# Design review: a minibinder against a Lactobacillus Rpn family protein

The target was an Rpn family recombination-promoting nuclease/putative transposase from Lactobacillus.

Target sequence: MDSKELEKQIEVAGITTDPIFNWVIEQDYNCRDLLRAILPELNIQTVKFETQKRLKFHPSMHGVIPDIYAIDNYDRVYDIELQMTQQNFLGKRVRYYFSMMDQSLLMKGKSYRYLPPTYLIFILPTDPLNQNLYRYDGSWHIKDFNNDPLQVEQKLVLLNANRNKGEITPRLQNFFELMHGRINTNDSFYKKTLKNTKLIQKEGKNLWTIK

Starting binder sequence: MKITMKELKEIAKEFGVNLSFLSDSEELEIILELEVSKGTKAIAQITYKGHKILVLLFKDKKTGEIKMRSISVKN

All structures and outcomes described here were computed predictions, and none was measured experimentally.

## 1. Candidate I31V/L56E

Binder I31, in strand 1, rested against target L207, while L56, in strand 3, covered target P19, N22 and W23. When I31V/L56E was introduced, predicted binding weakened sharply, and the starting design remained the parent sequence.

No reliable complex emerged. Placing a carboxylate against proline and tryptophan rings was probably costly, although the two mutations were not separated.

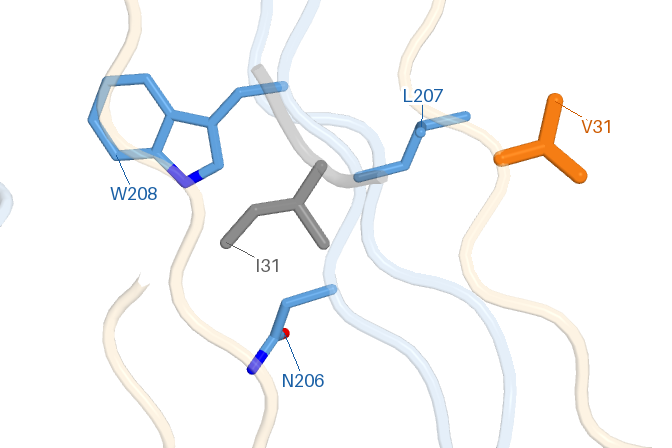
I31V laid onto the parent pose, with the old side chain gray, the new one orange and target N206, L207 and W208 blue. The close-ups each come from a single predicted structure, whose polar contacts are dashed; some don't hold up in repeat predictions, and the text doesn't count them.

## 2. Candidate M1K/V17L

Binder M1 had no stable target contact, and loop residue V17 touched target I10. Applied to the parent sequence, M1K/V17L favored predicted binding and was carried forward.

K1 also lacked a stable partner, whereas L17 reached target Q9 as well as I10, making the longer leucine the likelier contributor. The pose also shifted, removing binder I31's contact with target L207 and binder K41's hydrogen bond to the target W23 backbone.

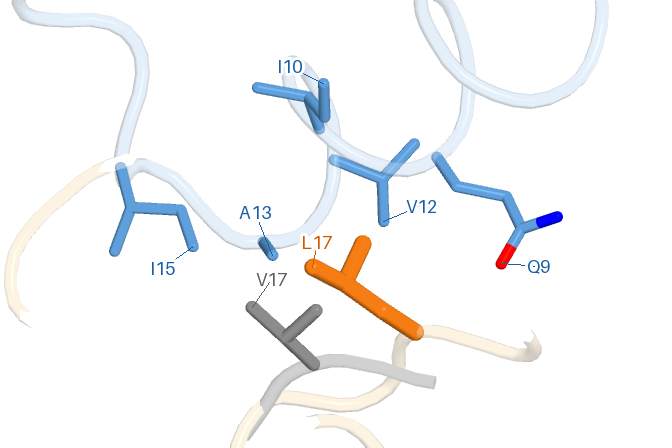
V17L beside target Q9, I10, A13 and I15.

## 3. Candidate I31L/L56I

Binder I31 now only grazed target K198 and L199, while L56 still lay against target P19, N22 and W23. I31L/L56I greatly weakened predicted binding and was dropped.

The binder could not be placed confidently. Both mutations preserved size and hydrophobicity, suggesting a problem of shape, perhaps isoleucine's branching next to the backbone at position 56.

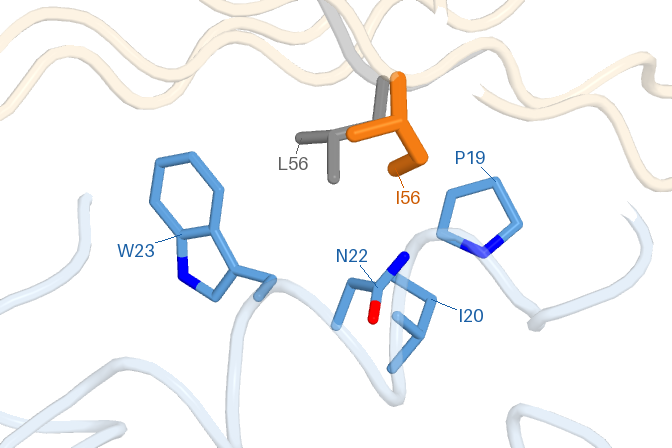
L56I laid onto the parent pose, near target P19, I20, N22 and W23.

## 4. Candidate L17M/S70F

Binder L17 contacted target Q9 and I10. In strand 4, S70 hydrogen-bonded to the target T17 backbone and touched target P19. With L17M/S70F introduced, modelled binding became far weaker, so the parent sequence stood.

No dependable pose was found. Phenylalanine cannot supply serine's side-chain hydrogen bond and may have crowded the site, though M17 could also have contributed.

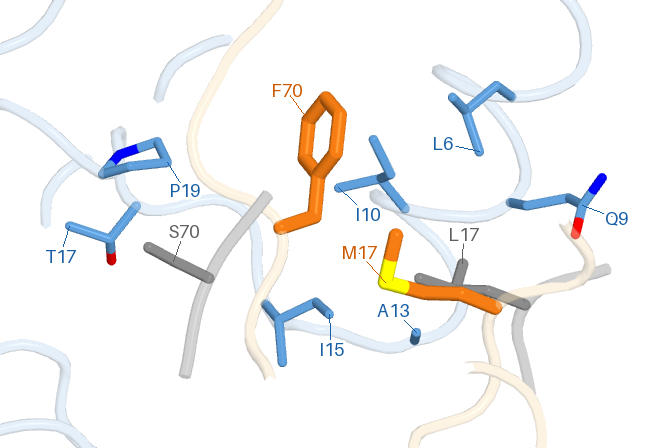
S70F and L17M laid onto the parent pose, near target Q9, I10, T17 and P19.

## 5. Candidate L34Q/K74R

Binder L34, in strand 1, leaned on target W23, and K74, in strand 4, formed a salt bridge with target D18. Applied to the parent sequence, L34Q/K74R strongly favored predicted binding, and both mutations were kept.

Q34 retained target W23, touched target N196 and hydrogen-bonded to target Q27. R74 kept the salt bridge while adding contact with target I20 and a hydrogen bond to the target M179 backbone. Elsewhere, binder E29, I31 and M68 engaged target K202, L207 and I15, respectively. Either mutation may have helped by adding polar bonds without sacrificing its existing contact.

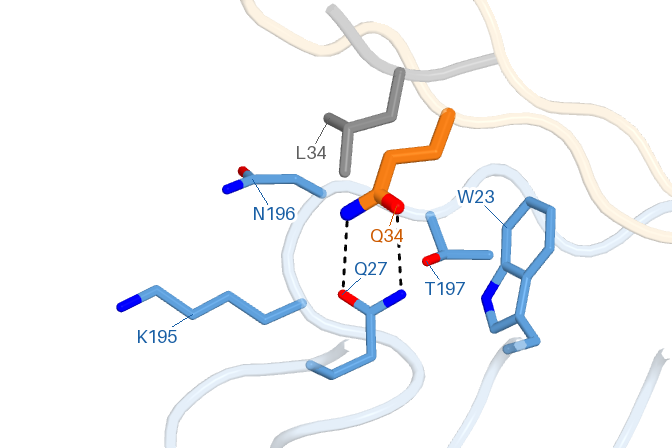
L34Q among target W23, Q27 and N196.

## 6. Candidate F15M/I31S/L32A

Binder F15, in helix 1, touched target I15. In strand 1, I31 paired its backbone with target I200 and touched target L207, while L32 nestled among target W23, T197, L199 and W208. F15M/I31S/L32A had essentially no effect on predicted binding and was not adopted.

M15 and S31 preserved their predecessors' contacts, A32 kept only target W23, and binder E33 gained target I200. The surviving backbone pairing may explain why smaller side chains were tolerated.

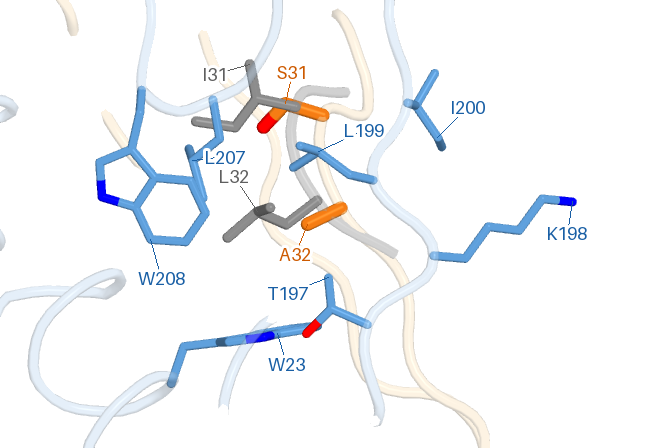
L32A and I31S near target W23, L199, I200, L207 and W208.

## 7. Candidate I71V/S72V

In strand 4, binder I71 sat against target I10 and I15, and S72 hydrogen-bonded to target D18. When I71V/S72V was introduced, computed binding deteriorated markedly, and the pair was discarded.

V71 kept target I10 and bonded to the target I15 backbone but lost its packing there. V72 pressed against target D18 and P19 without the hydrogen bond. Binder R74 lost target I20, although R69 gained a salt bridge to target E26. Reduced packing and a nonpolar group against aspartate were both plausible costs.

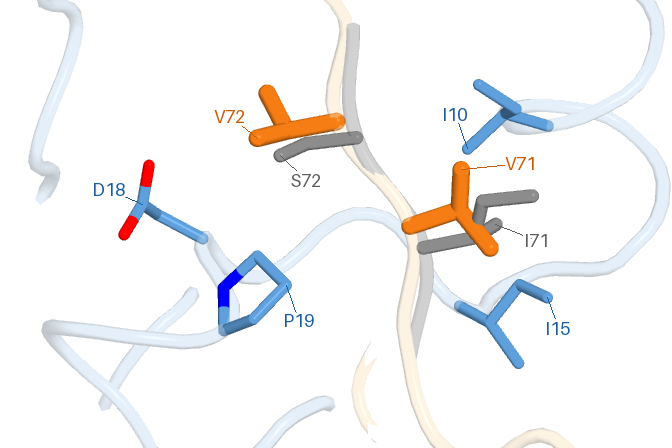
I71V and S72V with target I10, I15, D18 and P19.

## 8. Candidate E33Y/H51F/K52L

Binder E33, in strand 1, paired its backbone with target K198. In strand 3, H51 touched and hydrogen-bonded to target S3, and K52 bonded to the target I210 backbone. Applied to the parent sequence, E33Y/H51F/K52L favored modelled binding and was retained.

Y33 kept the pairing and lay along target K198, F51 met target D2 and S3, and L52 covered target W208, T209 and I210. Binder Q45, L54 and R74 also engaged target W208, while L19 and F21 lost target L6 and E29 lost target K202. Better enclosure of the tryptophan may have outweighed those losses, but no mutation could be credited alone.

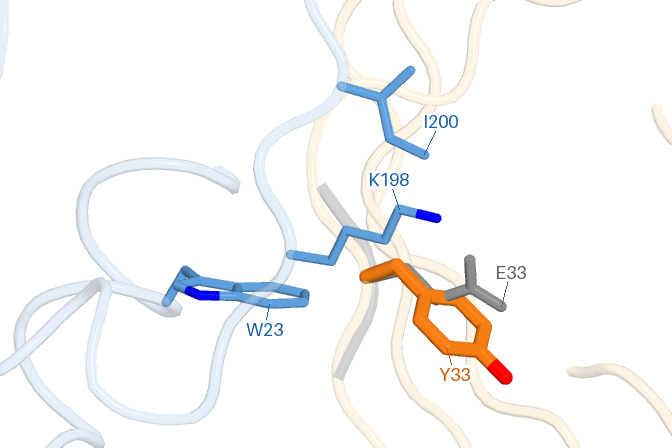
E33Y near target W23, K198 and I200.

## 9. Candidate I43V/R69V

Binder I43, in strand 2, contacted target P19, I20 and W23, and R69, in strand 4, made a backbone hydrogen bond to target Q52. I43V/R69V left predicted binding about the same and was not carried forward.

V43 lost only target I20, apparently a dispensable contact for this position. V69 preserved the bond, which needed no arginine side chain.

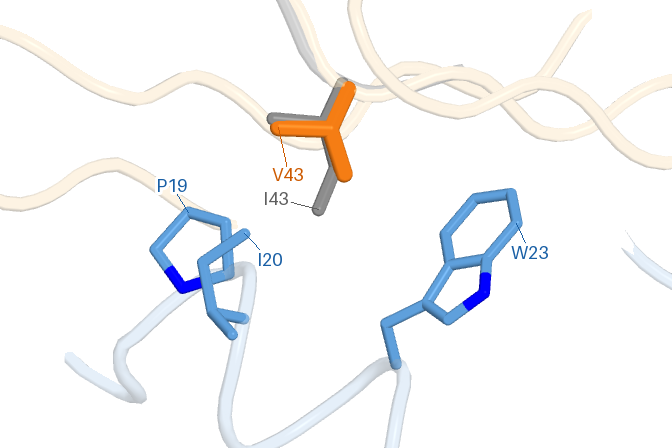
I43V facing target P19, I20 and W23.

## 10. Candidate I31M/V55Y

Binder I31 paired with the target I200 backbone and touched target W208, while V55, in strand 3, merely brushed target P19. Once I31M/V55Y was introduced, predicted binding fell steeply, leaving the parent sequence unchanged.

There was no trustworthy pose to inspect. Since position 31 had accepted serine, the bulky tyrosine seemed the likelier problem, although methionine was not ruled out.

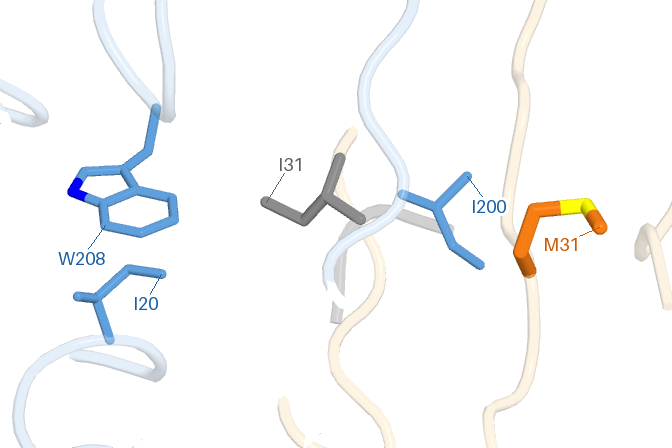
I31M laid onto the parent pose, near target I20, I200 and W208.

## 11. Candidate L17Q/L54V

Binder L17 lay across target Q9, I10 and A13, and L54, in strand 3, touched target P19 and W208. Applied to the parent sequence, L17Q/L54V strongly disfavored predicted binding and was rejected.

Q17 contacted target I15 instead, and V54 exchanged target W208 for I20. Binder F15 lost its packing and N18 and Q45 their hydrogen bonds, though F21 and Y48 gained target L6. A polar loop residue and a shorter strand residue may each have loosened a hydrophobic patch.

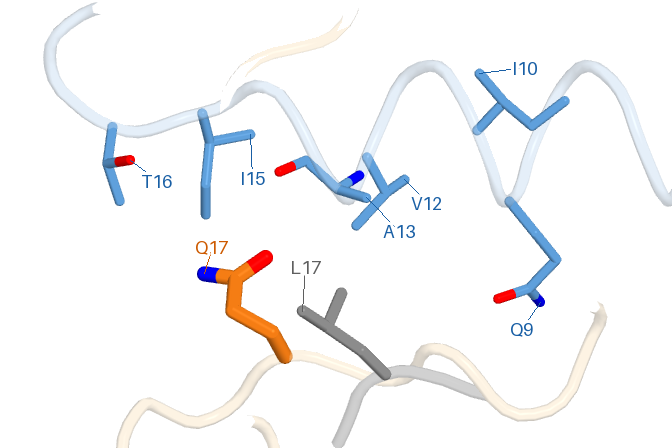
L17Q alongside target Q9, I10, A13 and I15.

## 12. Candidate L56R/R69L

Binder L56 covered target P19, N22 and W23, and R69 bonded through its backbone to target Q52. L56R/R69L weakened computed binding severely and was set aside.

L69 kept its bond. R56 formed a salt bridge with target E26 but left target W23, and binder E29 regained target K202. Because position 69 had tolerated valine, the likelier cause was lost hydrophobic packing at 56, which the new salt bridges apparently could not offset.

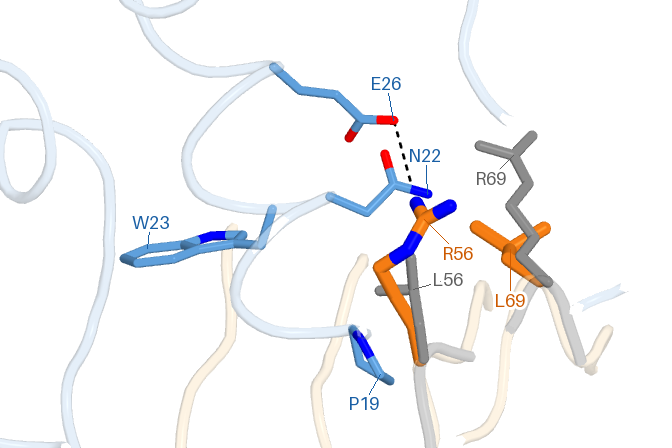
L56R and R69L with target P19, N22, W23 and E26.

## 13. Candidate N18Q/V73L

Binder loop residue N18 made a backbone hydrogen bond to target Q9, and V73, in strand 4, fitted against target S3, L6 and E7. With N18Q/V73L introduced, expected binding was much weaker, and neither mutation was kept.

Q18 retained the bond, while L73 traded target S3 for I10. Binder L32 lost target W208, and L52 lost target W208 and T209. The larger leucine may have disturbed the binder's seating, but the local contacts did not explain so large a drop.

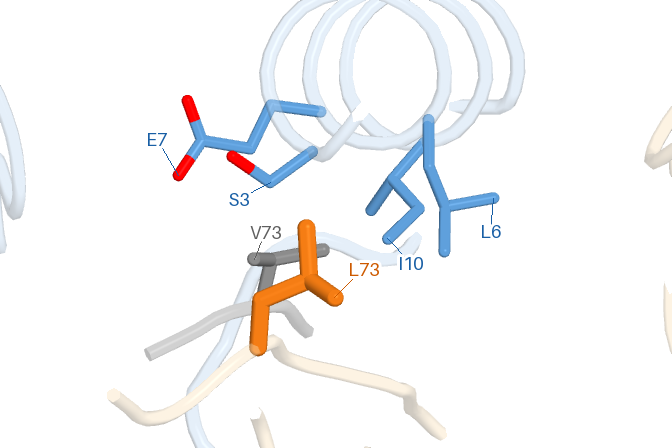
V73L beside target S3, L6, E7 and I10.

## 14. Candidate I71V/S72V/V73L

Binder I71 touched target I10 and I15 and paired with the latter's backbone. S72 touched and hydrogen-bonded to target D18, and V73 met target S3, L6 and E7. Applied to the parent sequence, I71V/S72V/V73L heavily disfavored predicted binding and was dropped.

No convincing complex formed. Together with candidates 7 and 13, this suggested that this stretch of strand 4 needed closely matched side chains.

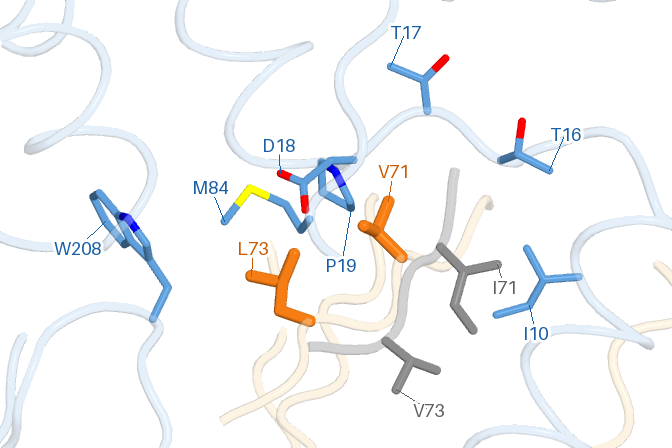
I71V and V73L laid onto the parent pose, with target I10, T17, D18 and P19.

## 15. Candidate Y33E/F51N

Binder Y33 met target K198 through both packing and backbone pairing, and F51 rested on target D2 and S3. Y33E/F51N greatly weakened modelled binding, so the parent sequence was retained.

E33 kept the pairing but packed against target I200, and N51 had no persistent partner. The pose shifted: binder F15 lost target I15 and L17 lost target Q9 and I10, while I30 and A42 gained target W208 and I31 gained target Q9. The aromatic rings may have steadied the orientation, though their roles were not separated.

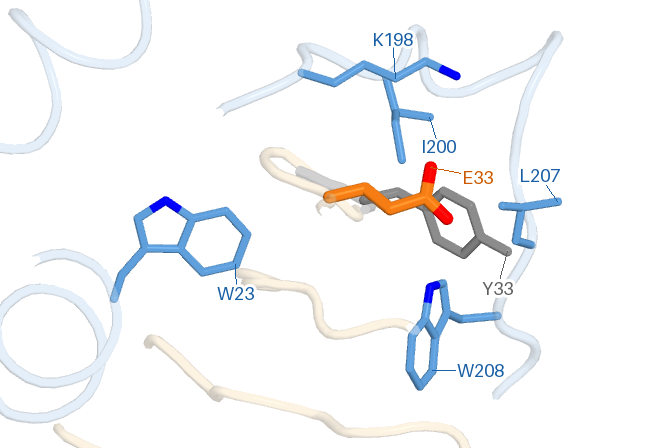
Y33E, with the old binder laid onto the new pose, near target K198, I200 and W208.

## Final design and what the target favors

Candidate 8 was the best overall. It carried M1K/V17L/E33Y/L34Q/H51F/K52L/K74R and was predicted to bind far better than the start, with a confidently modelled interface.

Final binder sequence: KKITMKELKEIAKEFGLNLSFLSDSEELEIILYQEVSKGTKAIAQITYKGFLILVLLFKDKKTGEIKMRSISVRN

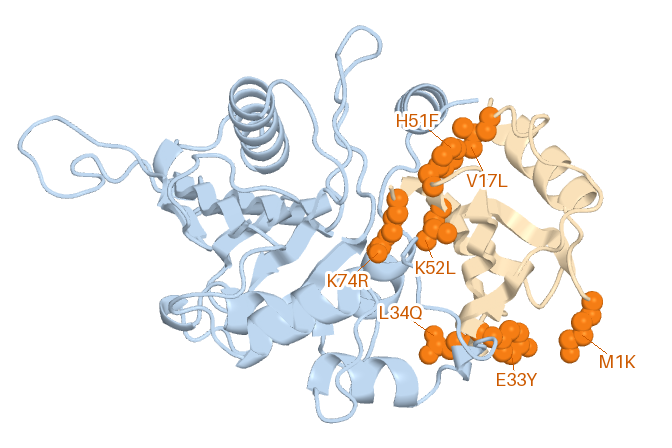
The final complex, with the target pale blue, the binder pale orange and side chains that differ from the start as orange spheres.

The predictions favored hydrophobic cover for target P19, W23 and W208, supplied notably by binder leucines 52, 54 and 56. The target's N-terminal region suited leucine at binder position 17, isoleucine at 71 and valine at 73. Aromatics at 33 and 51 were favored too, though tested only together.

The preferred polar residues were serines at 70 and 72 for the target T17 backbone and D18, glutamine at 34 for target Q27, and arginine at 74 for target D18 and nearby backbone groups. Strand 1 paired with target K198 and I200 through its backbone, and smaller side chains at binder 31, 32, 43 and 69 were tolerated without gain.

The predictions argued against charge or altered branching at 56, bulky aromatics at 55 or 70, glutamine at 17, a shorter side chain at 54, and reshaping positions 71 to 73. Each warning came from combined mutations, so the blame at any single position remained an inference.